Engineer: The target is a nuclear transport factor 2 family protein from Brevundimonas: MIAAALISALTVCEPGAVARTAAEAVDAFMAAYNARDLAAAEAVISPGARIGLGAGLQMTGADLIGNYRTHIFLTEPAYVMRPLQQLAVGDTVAQTEAFTGGPQGTFTGLTVYRVKDGCIVEMSVNT

The starting nanobody, numbered sequentially along the chain, is: DVQLQASGGGSVQAGGSLRLSCVASQNNVVFMYVGWYRQVPGSQRERVALIGLNRPGYAGSVEGRFTISRDNAKNSIYLQMNNLKPEDSAVYYCRAISSGDYWGQGTQVTVSS

Predicted structure:
């Protein structure tokens, strides 16, 4: 049962498994988040990704997925991210995002993503 | 299974200060949202301060007087309360959200005229 669940239930982002640009990976993340598609989010965010939030808070990609699974995707259905402007150079994507419907109301953030071989490996959210 | 232990409450004269602390029982859990809430008997819990993705947010009645902070290395959440008023008297609860939604047991703050 555990082995079957690991084979069938976990779709982690493995570098090189999906050929896509850094911008395409960020777009896939936006779509997965807004669709509350946990499997799609896991397929684009490396579990070891370094997620930086303001005030020095850091978590892993696995921590972020856990927050989606148990809180945001479950109890905050109106909390969405809308991409505004995107700039991509190589493995780096800088994107402004409008956040609405969540616990802190409406605001805009600048997120810098690093993508390696089709997987988000770093995310720095600045507000 | 994470437990939050709140402390630092007490009695103080109006205009005084208190610093509340909240310590999480496990240091391997990262909380995306942390906050302080307060409750007087017969009322719903009121959100006082919240740290999440945006800058810290405060209830209008405490803005400029209260400051929420966190120390991830110590698994701790703090509320600095300055210029306290009698209407700030309440039981204060910390809350932390990660893969679960956790609440502290509460700490009483009493502000005398």
């Amino acid at each position: 049962m555990i082995a079957a669940a690991l084979i069938s239930a976990l779709t982690v982002c493995e570098p090189g498994a999906v050929a896509r640009t850094a911008a395409e990976a960020v777009d896939a993340f936006m779509a997965a988040y807004n669709a509350r598609d946990l499997a799609a989010a896991e397929a684009v965010i490396s579990p070891g990704a370094r997620i930086g939030l303001g005030a020095g808070l850091q978590m892993t990609g696995a921590d972020l997925i856990g927050n989606y699974r148990t809180h945001i995707f479950l109890t905050e259905p109106a909390y969405v991210m809308r991409p505004l402007q995107q700039l991509a150079v190589g493995d780096t994507v800088a994107q402004t995002e409008a956040f609405t419907g969540g616990p802190q109301g409406t605001f805009t953030g600048l997120t810098v993503y690093r993508v390696k071989d089709g997987c988000i490996v770093e995310m720095s959210v600045n507000t | 299974d994470v437990q939050l232990q709140a402390s630092g409450g007490g009695s103080v004269q109006a205009g005084g200060s208190l610093r509340l602390s909240c310590v999480a029982s496990q240091n391997n859990v990262v909380f995306m949202y942390v906050g302080w809430y307060r409750q007087v008997p017969g009322s719903q819990r009121e959100r006082v301060a919240l740290i999440g993705l945006n800058r810290p947010g405060y209830a209008g009645s405490v803005e400029g007087r209260f400051t929420i902070s966190r120390d991830n290395a110590k698994n701790s959440i703090y509320l600095q309360m300055n210029n306290l008023k009698p209407e700030d008297s309440a039981v204060y609860y910390c809350r932390a959200i990660s893969s679960g939604d956790y609440w502290g047991q509460g700490t009483q703050v009493t502000v005398s005229s």

Analyst: Every structure and outcome here is computed, and none has been confirmed by experiment.

Engineer: The first candidate is Y33->K in the binder's CDR1, where the tyrosine rests against target H71 and P103. Is it predicted to bind worse than the starting template?

Analyst: Yes, worse. No reliable complex emerges. A flexible, charged lysine probably cannot replace a flat ring against histidine and proline.

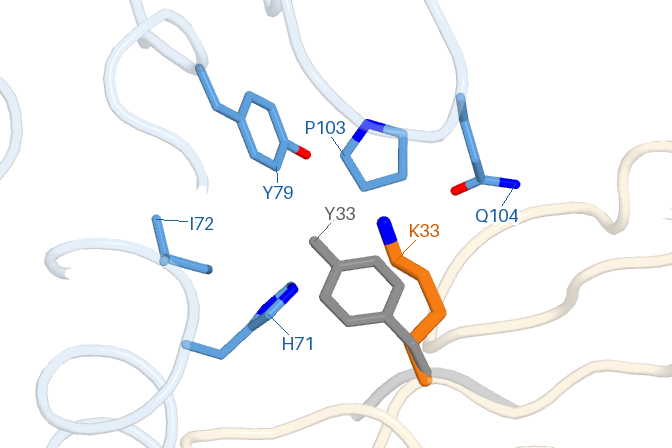
Y33->K laid onto the template's pose near target H71 and P103, with the old side chain gray, the new one orange and target residues blue. These views use one predicted model apiece and draw its polar contacts as dashes; only those that persist from model to model count as bonds in the text.

Engineer: Binder M32, also in CDR1, nestles among target L53, M59, L64, N67 and I72. Is M32->V expected to be worse at binding than the template?

Analyst: Yes, it is worse, and its placement is uncertain. Valine is hydrophobic too, but likely too short to fill this mostly nonpolar patch.

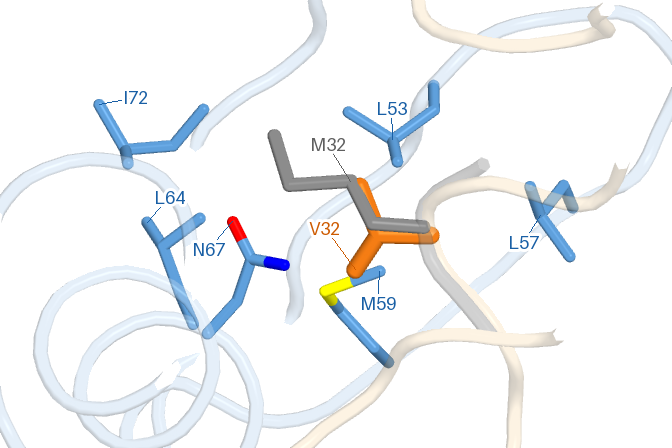
M32->V with target L53, M59, L64, N67 and I72.

Engineer: In CDR2, binder G57 only grazes target Q104. Would dropping G57->A from the panel mean missing a better binder?

Analyst: No, drop it. Predicted binding declines, with no dependable pose. The contacts don't explain this, though the loop may need glycine's backbone freedom.

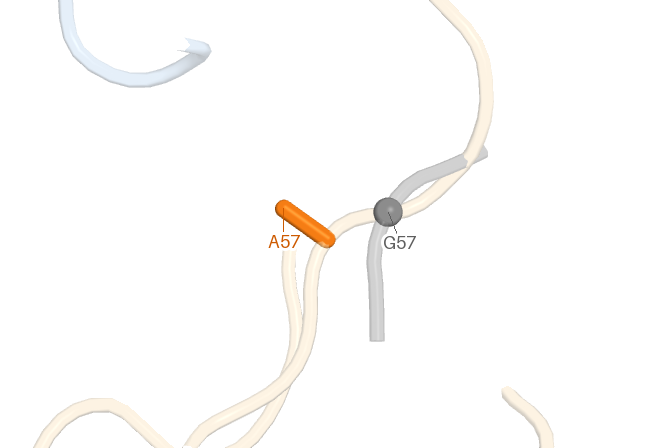
G57->A, with no target residue close enough to be drawn.

Engineer: Binder S98 in CDR3 hydrogen-bonds through its backbone to target T70. Does S98->Y gain or lose affinity?

Analyst: It loses predicted affinity, and the docking becomes uncertain. A bulky ring may disturb how the loop presents its backbone to the target helix.

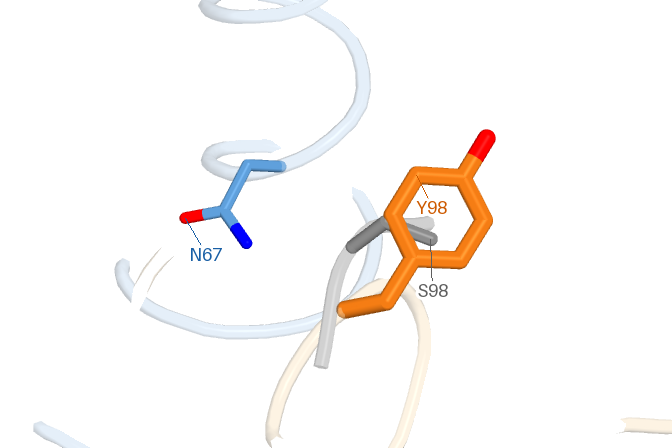
S98->Y beside target N67.

Engineer: Binder G52 in CDR2 has only a glancing contact with target Q104. Is G52->V going to bind worse?

Analyst: Yes, the prediction is worse, without a trustworthy pose. Valine branches right beside the backbone, which could crowd the loop.

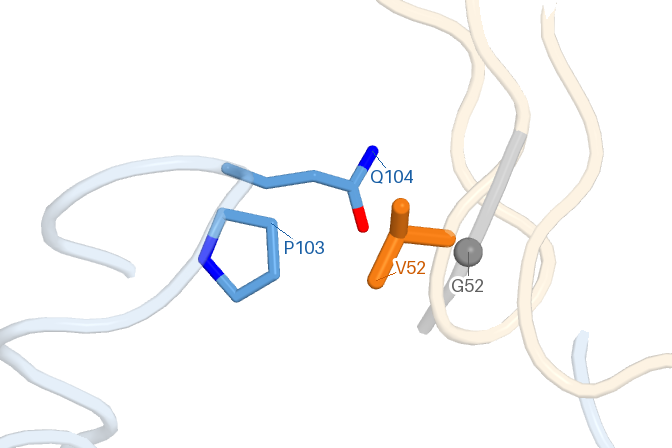
G52->V laid onto the template's pose near target P103 and Q104.

Engineer: At that same glycine skirting Q104, is G52->H worse at binding than the template?

Analyst: No, it's predicted to be better, and it becomes the template. H52 packs against target Y79 and hydrogen-bonds to it, while its backbone bonds to Q104. Binder R47 gains packing with target P103, and binder R55 with F107 and T127. Binder L53 and N54 lose their backbone bonds to Q104, and binder L53 leaves the target's own L53. The gain plausibly comes from a polar ring that reaches Y79 without valine's early branching.

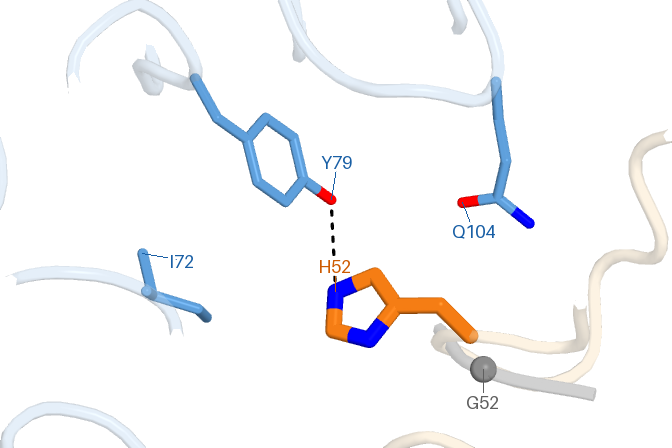
G52->H with target I72, Y79 and Q104.

Engineer: In this template, binder M32 touches target L53, M59, L64 and N67. If I set aside M32->Q, do I miss a better binder?

Analyst: No, predicted binding falls sharply, and no convincing complex forms. Glutamine has roughly methionine's reach, but its amide probably suits the leucines and methionine poorly. Length alone seems insufficient.

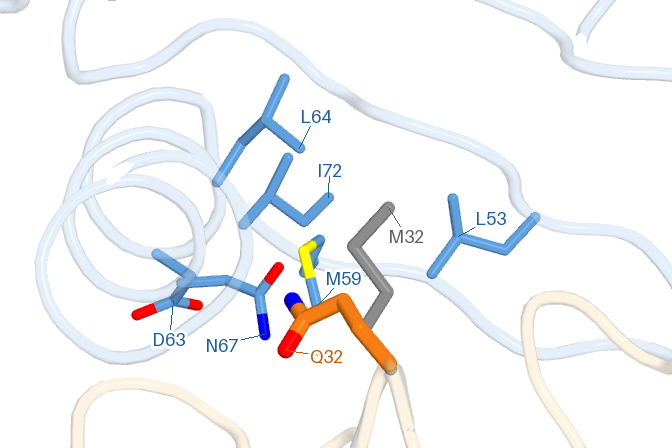
M32->Q laid onto the template's pose among target L53, M59, L64 and N67.

Engineer: Binder L53 in CDR2 lies against target F99 and F107, with a backbone hydrogen bond to T127. Explain whether L53->K gains or loses affinity.

Analyst: It loses a great deal of predicted affinity and has no reliable pose. Burying a charge against these phenylalanines would likely be costly.

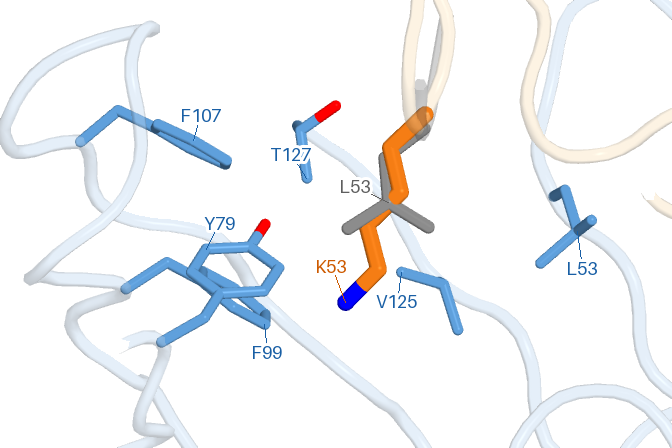
L53->K with target F99, F107, V125 and T127.

Engineer: Binder S99 in CDR3 now sits against target G66. Will S99->D bind worse?

Analyst: Yes, far worse in the prediction, with its position unresolved. Glycine lets a neighbor come very close to the helix, where a larger, charged group may not fit. The nearby target D63 might also repel it.

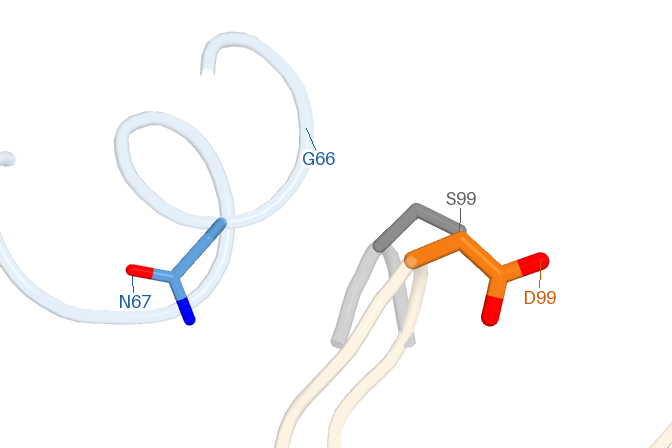
S99->D laid onto the template's pose near target G66 and N67.

Engineer: Back to binder M32 and its contacts with target L53, M59, L64 and N67. Is M32->H a weaker binder than the template?

Analyst: Yes, it's predicted to be much weaker and cannot be placed with confidence. Taken with valine and glutamine, this suggests the site wants length, flexibility and nonpolar character together.

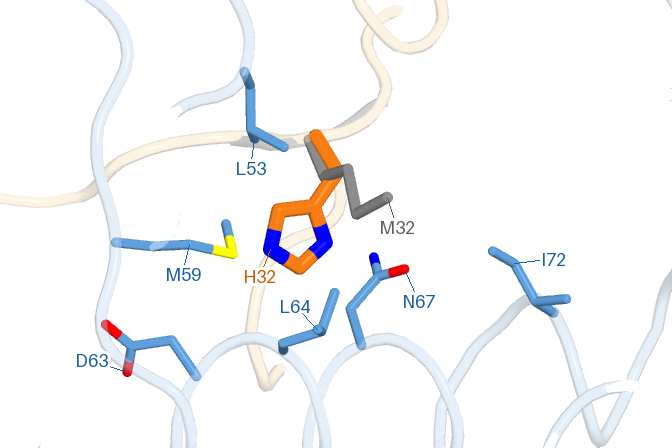
M32->H laid onto the template's pose among target L53, M59, L64 and N67.

Engineer: Binder R55 in CDR2 leans on target F107 and T127, and its backbone bonds to Q104. Would leaving out R55->D cost me a better binder?

Analyst: No, leave it out. Computed binding drops steeply, with no credible pose. Aspartate lacks arginine's long packing surface and reverses the charge, and either could be responsible.

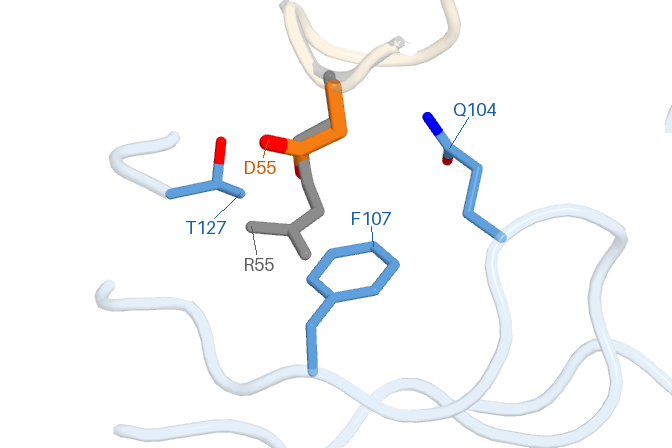
R55->D with target Q104, F107 and T127.

Engineer: Binder L53 again, against target F99 and F107 and bonded to T127. Does L53->Y gain or lose affinity?

Analyst: It loses predicted affinity. The tyrosine keeps F99 and the backbone bond to T127 and reaches target L53 and V125, but gives up F107. Binder H52 also loses its hydrogen bond to Y79. The larger ring seems to fit only by unsettling its neighbors.

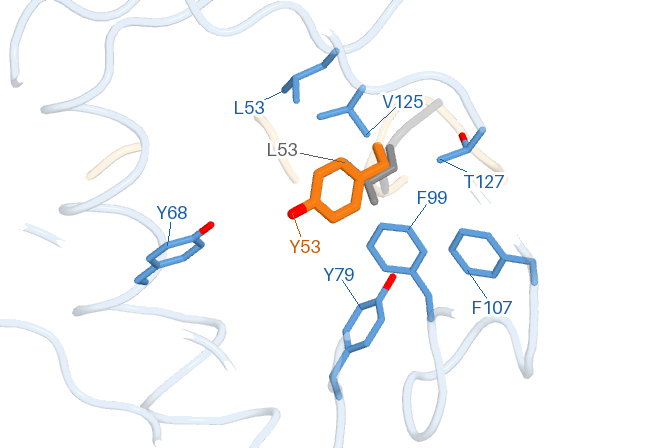
L53->Y with target L53, Y79, F99, F107, V125 and T127.

Engineer: Binder Y33 now rests on target H71 alone. Is Y33->F going to bind worse?

Analyst: No, about equally in the prediction, so the template keeps tyrosine. Phenylalanine still packs against H71. Elsewhere, binder L53 meets target V125, binder N54 meets target G54, and the backbone of binder S98 bonds to N67, with no net benefit. Given the lysine result, the ring appears to matter and the hydroxyl to be dispensable.

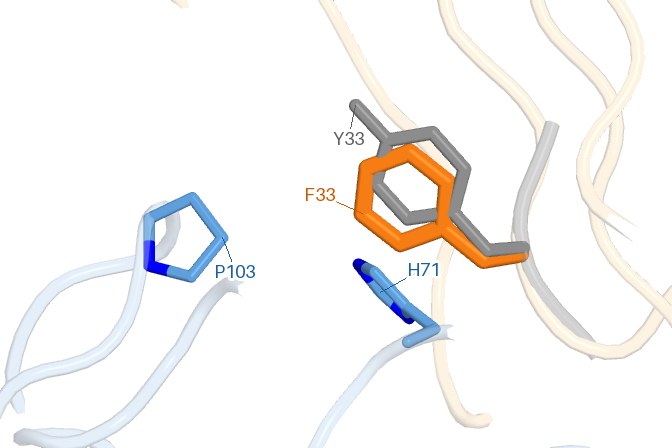
Y33->F with target H71 and P103.

Engineer: Binder S98 still has its backbone bond to target T70. Is S98->F worse at binding than the template?

Analyst: Yes, it's modelled as worse. The ring packs against target M59 and D63, its backbone bonds to N67 instead, and binder S99 takes up a bond to T70. These contacts don't explain the decline, but both aromatics tried here lose ground, suggesting a small residue fits better.

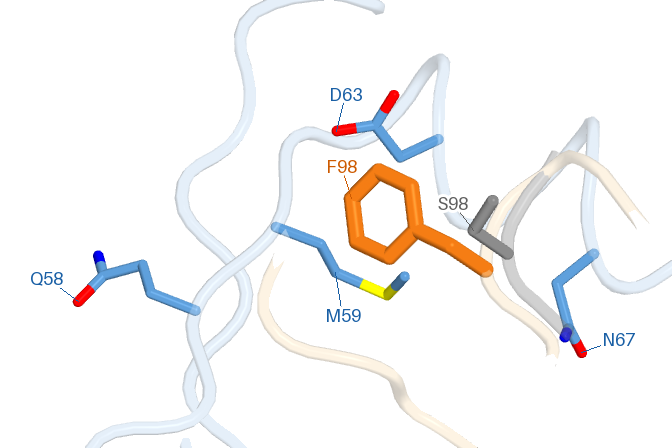
S98->F with target M59, D63 and N67.

Engineer: Binder L50 in CDR2 lies against target P103 and Q104. Would discarding L50->R mean missing a better binder?

Analyst: No, discard it. Predicted binding is far poorer, and no stable placement appears. Compact leucine probably fits against this target loop in a way that long, charged arginine cannot.

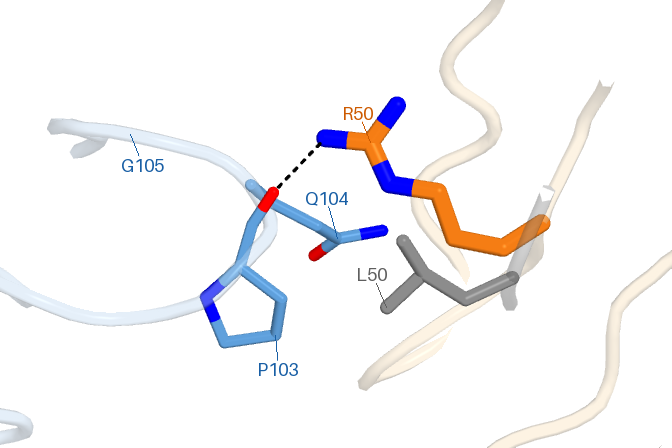
L50->R with target P103, Q104 and G105.

Engineer: Binder I97 in CDR3 packs against target H71. Explain whether I97->Y gains or loses affinity.

Analyst: It loses heavily in the prediction, leaving the pose in doubt. There is probably too little room for a large ring against the helix.

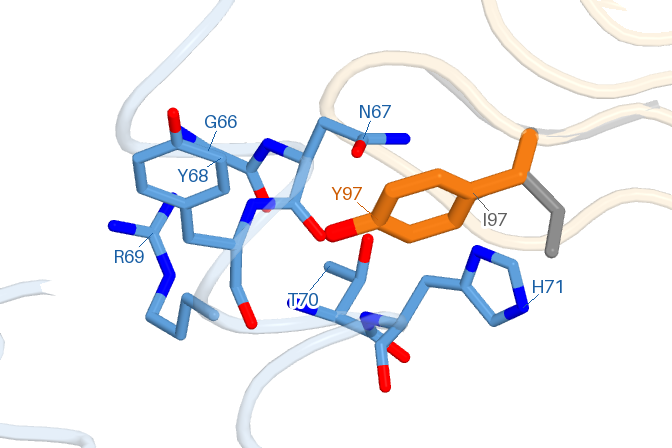
I97->Y laid onto the template's pose near target N67, T70 and H71.

Engineer: Binder H52 packs and hydrogen-bonds with target Y79, and its backbone bonds to Q104. Will H52->I bind worse?

Analyst: Yes, it's expected to be far worse, and the docking is unreliable. Isoleucine has no ring or polar group to offer Y79. Like valine, it also branches beside the backbone, which this position seems to dislike.

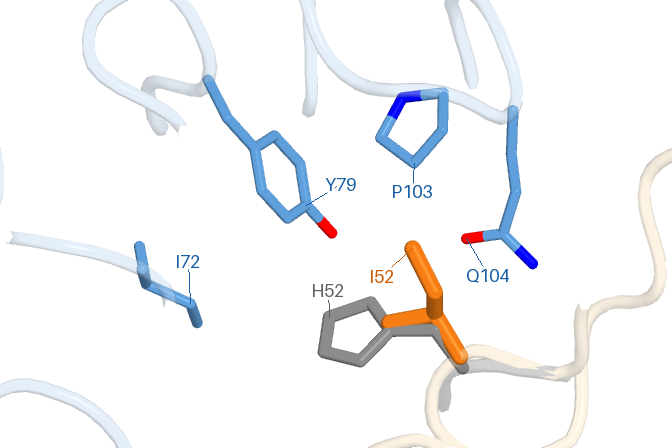
H52->I laid onto the template's pose near target Y79, P103 and Q104.

Engineer: Return to binder I97, against target H71. Is I97->T worse at binding than the template?

Analyst: No, it's predicted to be far better, and it becomes the template. Threonine keeps the packing against H71 and adds hydrogen bonds to N67 and H71. The backbone of binder S98 switches from T70 to N67, that of S99 bonds to T70, and binder R70 leaves target L57. A small side chain with a hydroxyl likely suits this polar helix face and lets CDR3 settle along it.

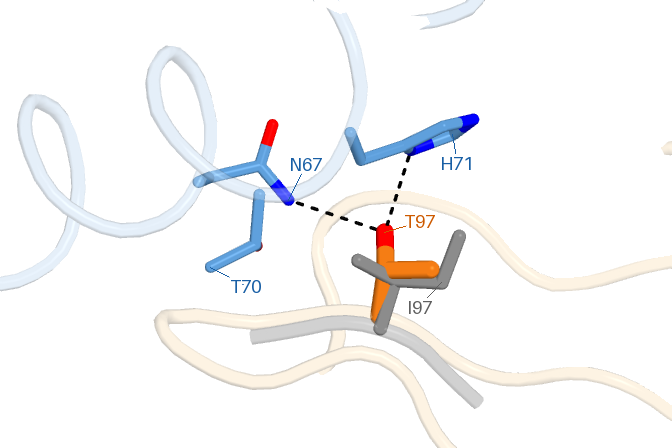
I97->T with target N67, T70 and H71.

Engineer: Which design is best overall?

Analyst: The one carrying G52->H and I97->T, with a confidently modelled interface and far better predicted binding than the start: DVQLQASGGGSVQAGGSLRLSCVASQNNVVFMYVGWYRQVPGSQRERVALIHLNRPGYAGSVEGRFTISRDNAKNSIYLQMNNLKPEDSAVYYCRATSSGDYWGQGTQVTVSS

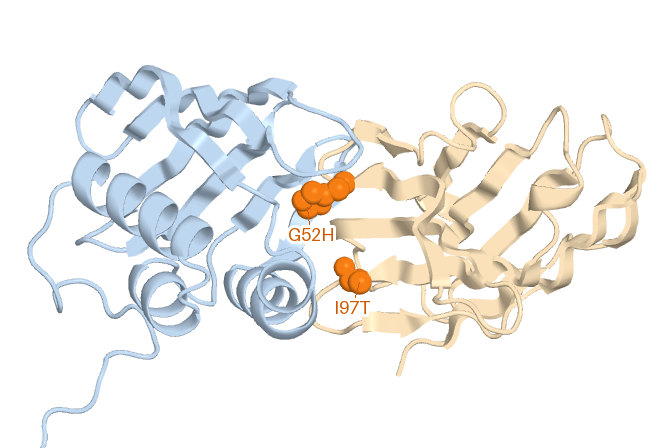
The whole final complex, with the target pale blue, the binder pale orange and the side chains that differ from the start as orange spheres.

Engineer: So what does this target want from a binder?

Analyst: Along the helix bearing target G66, N67, T70 and H71, the predictions favor small polar residues in CDR3: threonine at binder 97, and serines at 98 and 99 that bond through their backbones. Binder 33 needs an aromatic ring against H71, either tyrosine or phenylalanine.

The nonpolar patches favor methionine at binder 32, against target L53, M59 and L64, and leucine at binder 53, against F99 and F107. Around target P103 and Q104, the predictions favor leucine at binder 50, histidine at 52 and arginine at 55. In the final model, H52 packs against Y79, though without the earlier hydrogen bond to it. Binder R47 forms a salt bridge with target E76, but no substitution tests its importance.

The predictions argue against new charges at binder 33, 50, 53 and 99, and against aspartate at 55. They also disfavor large rings at 53, 97 and 98, valine or isoleucine at 52, shorter or polar side chains at 32, and alanine in place of glycine at 57.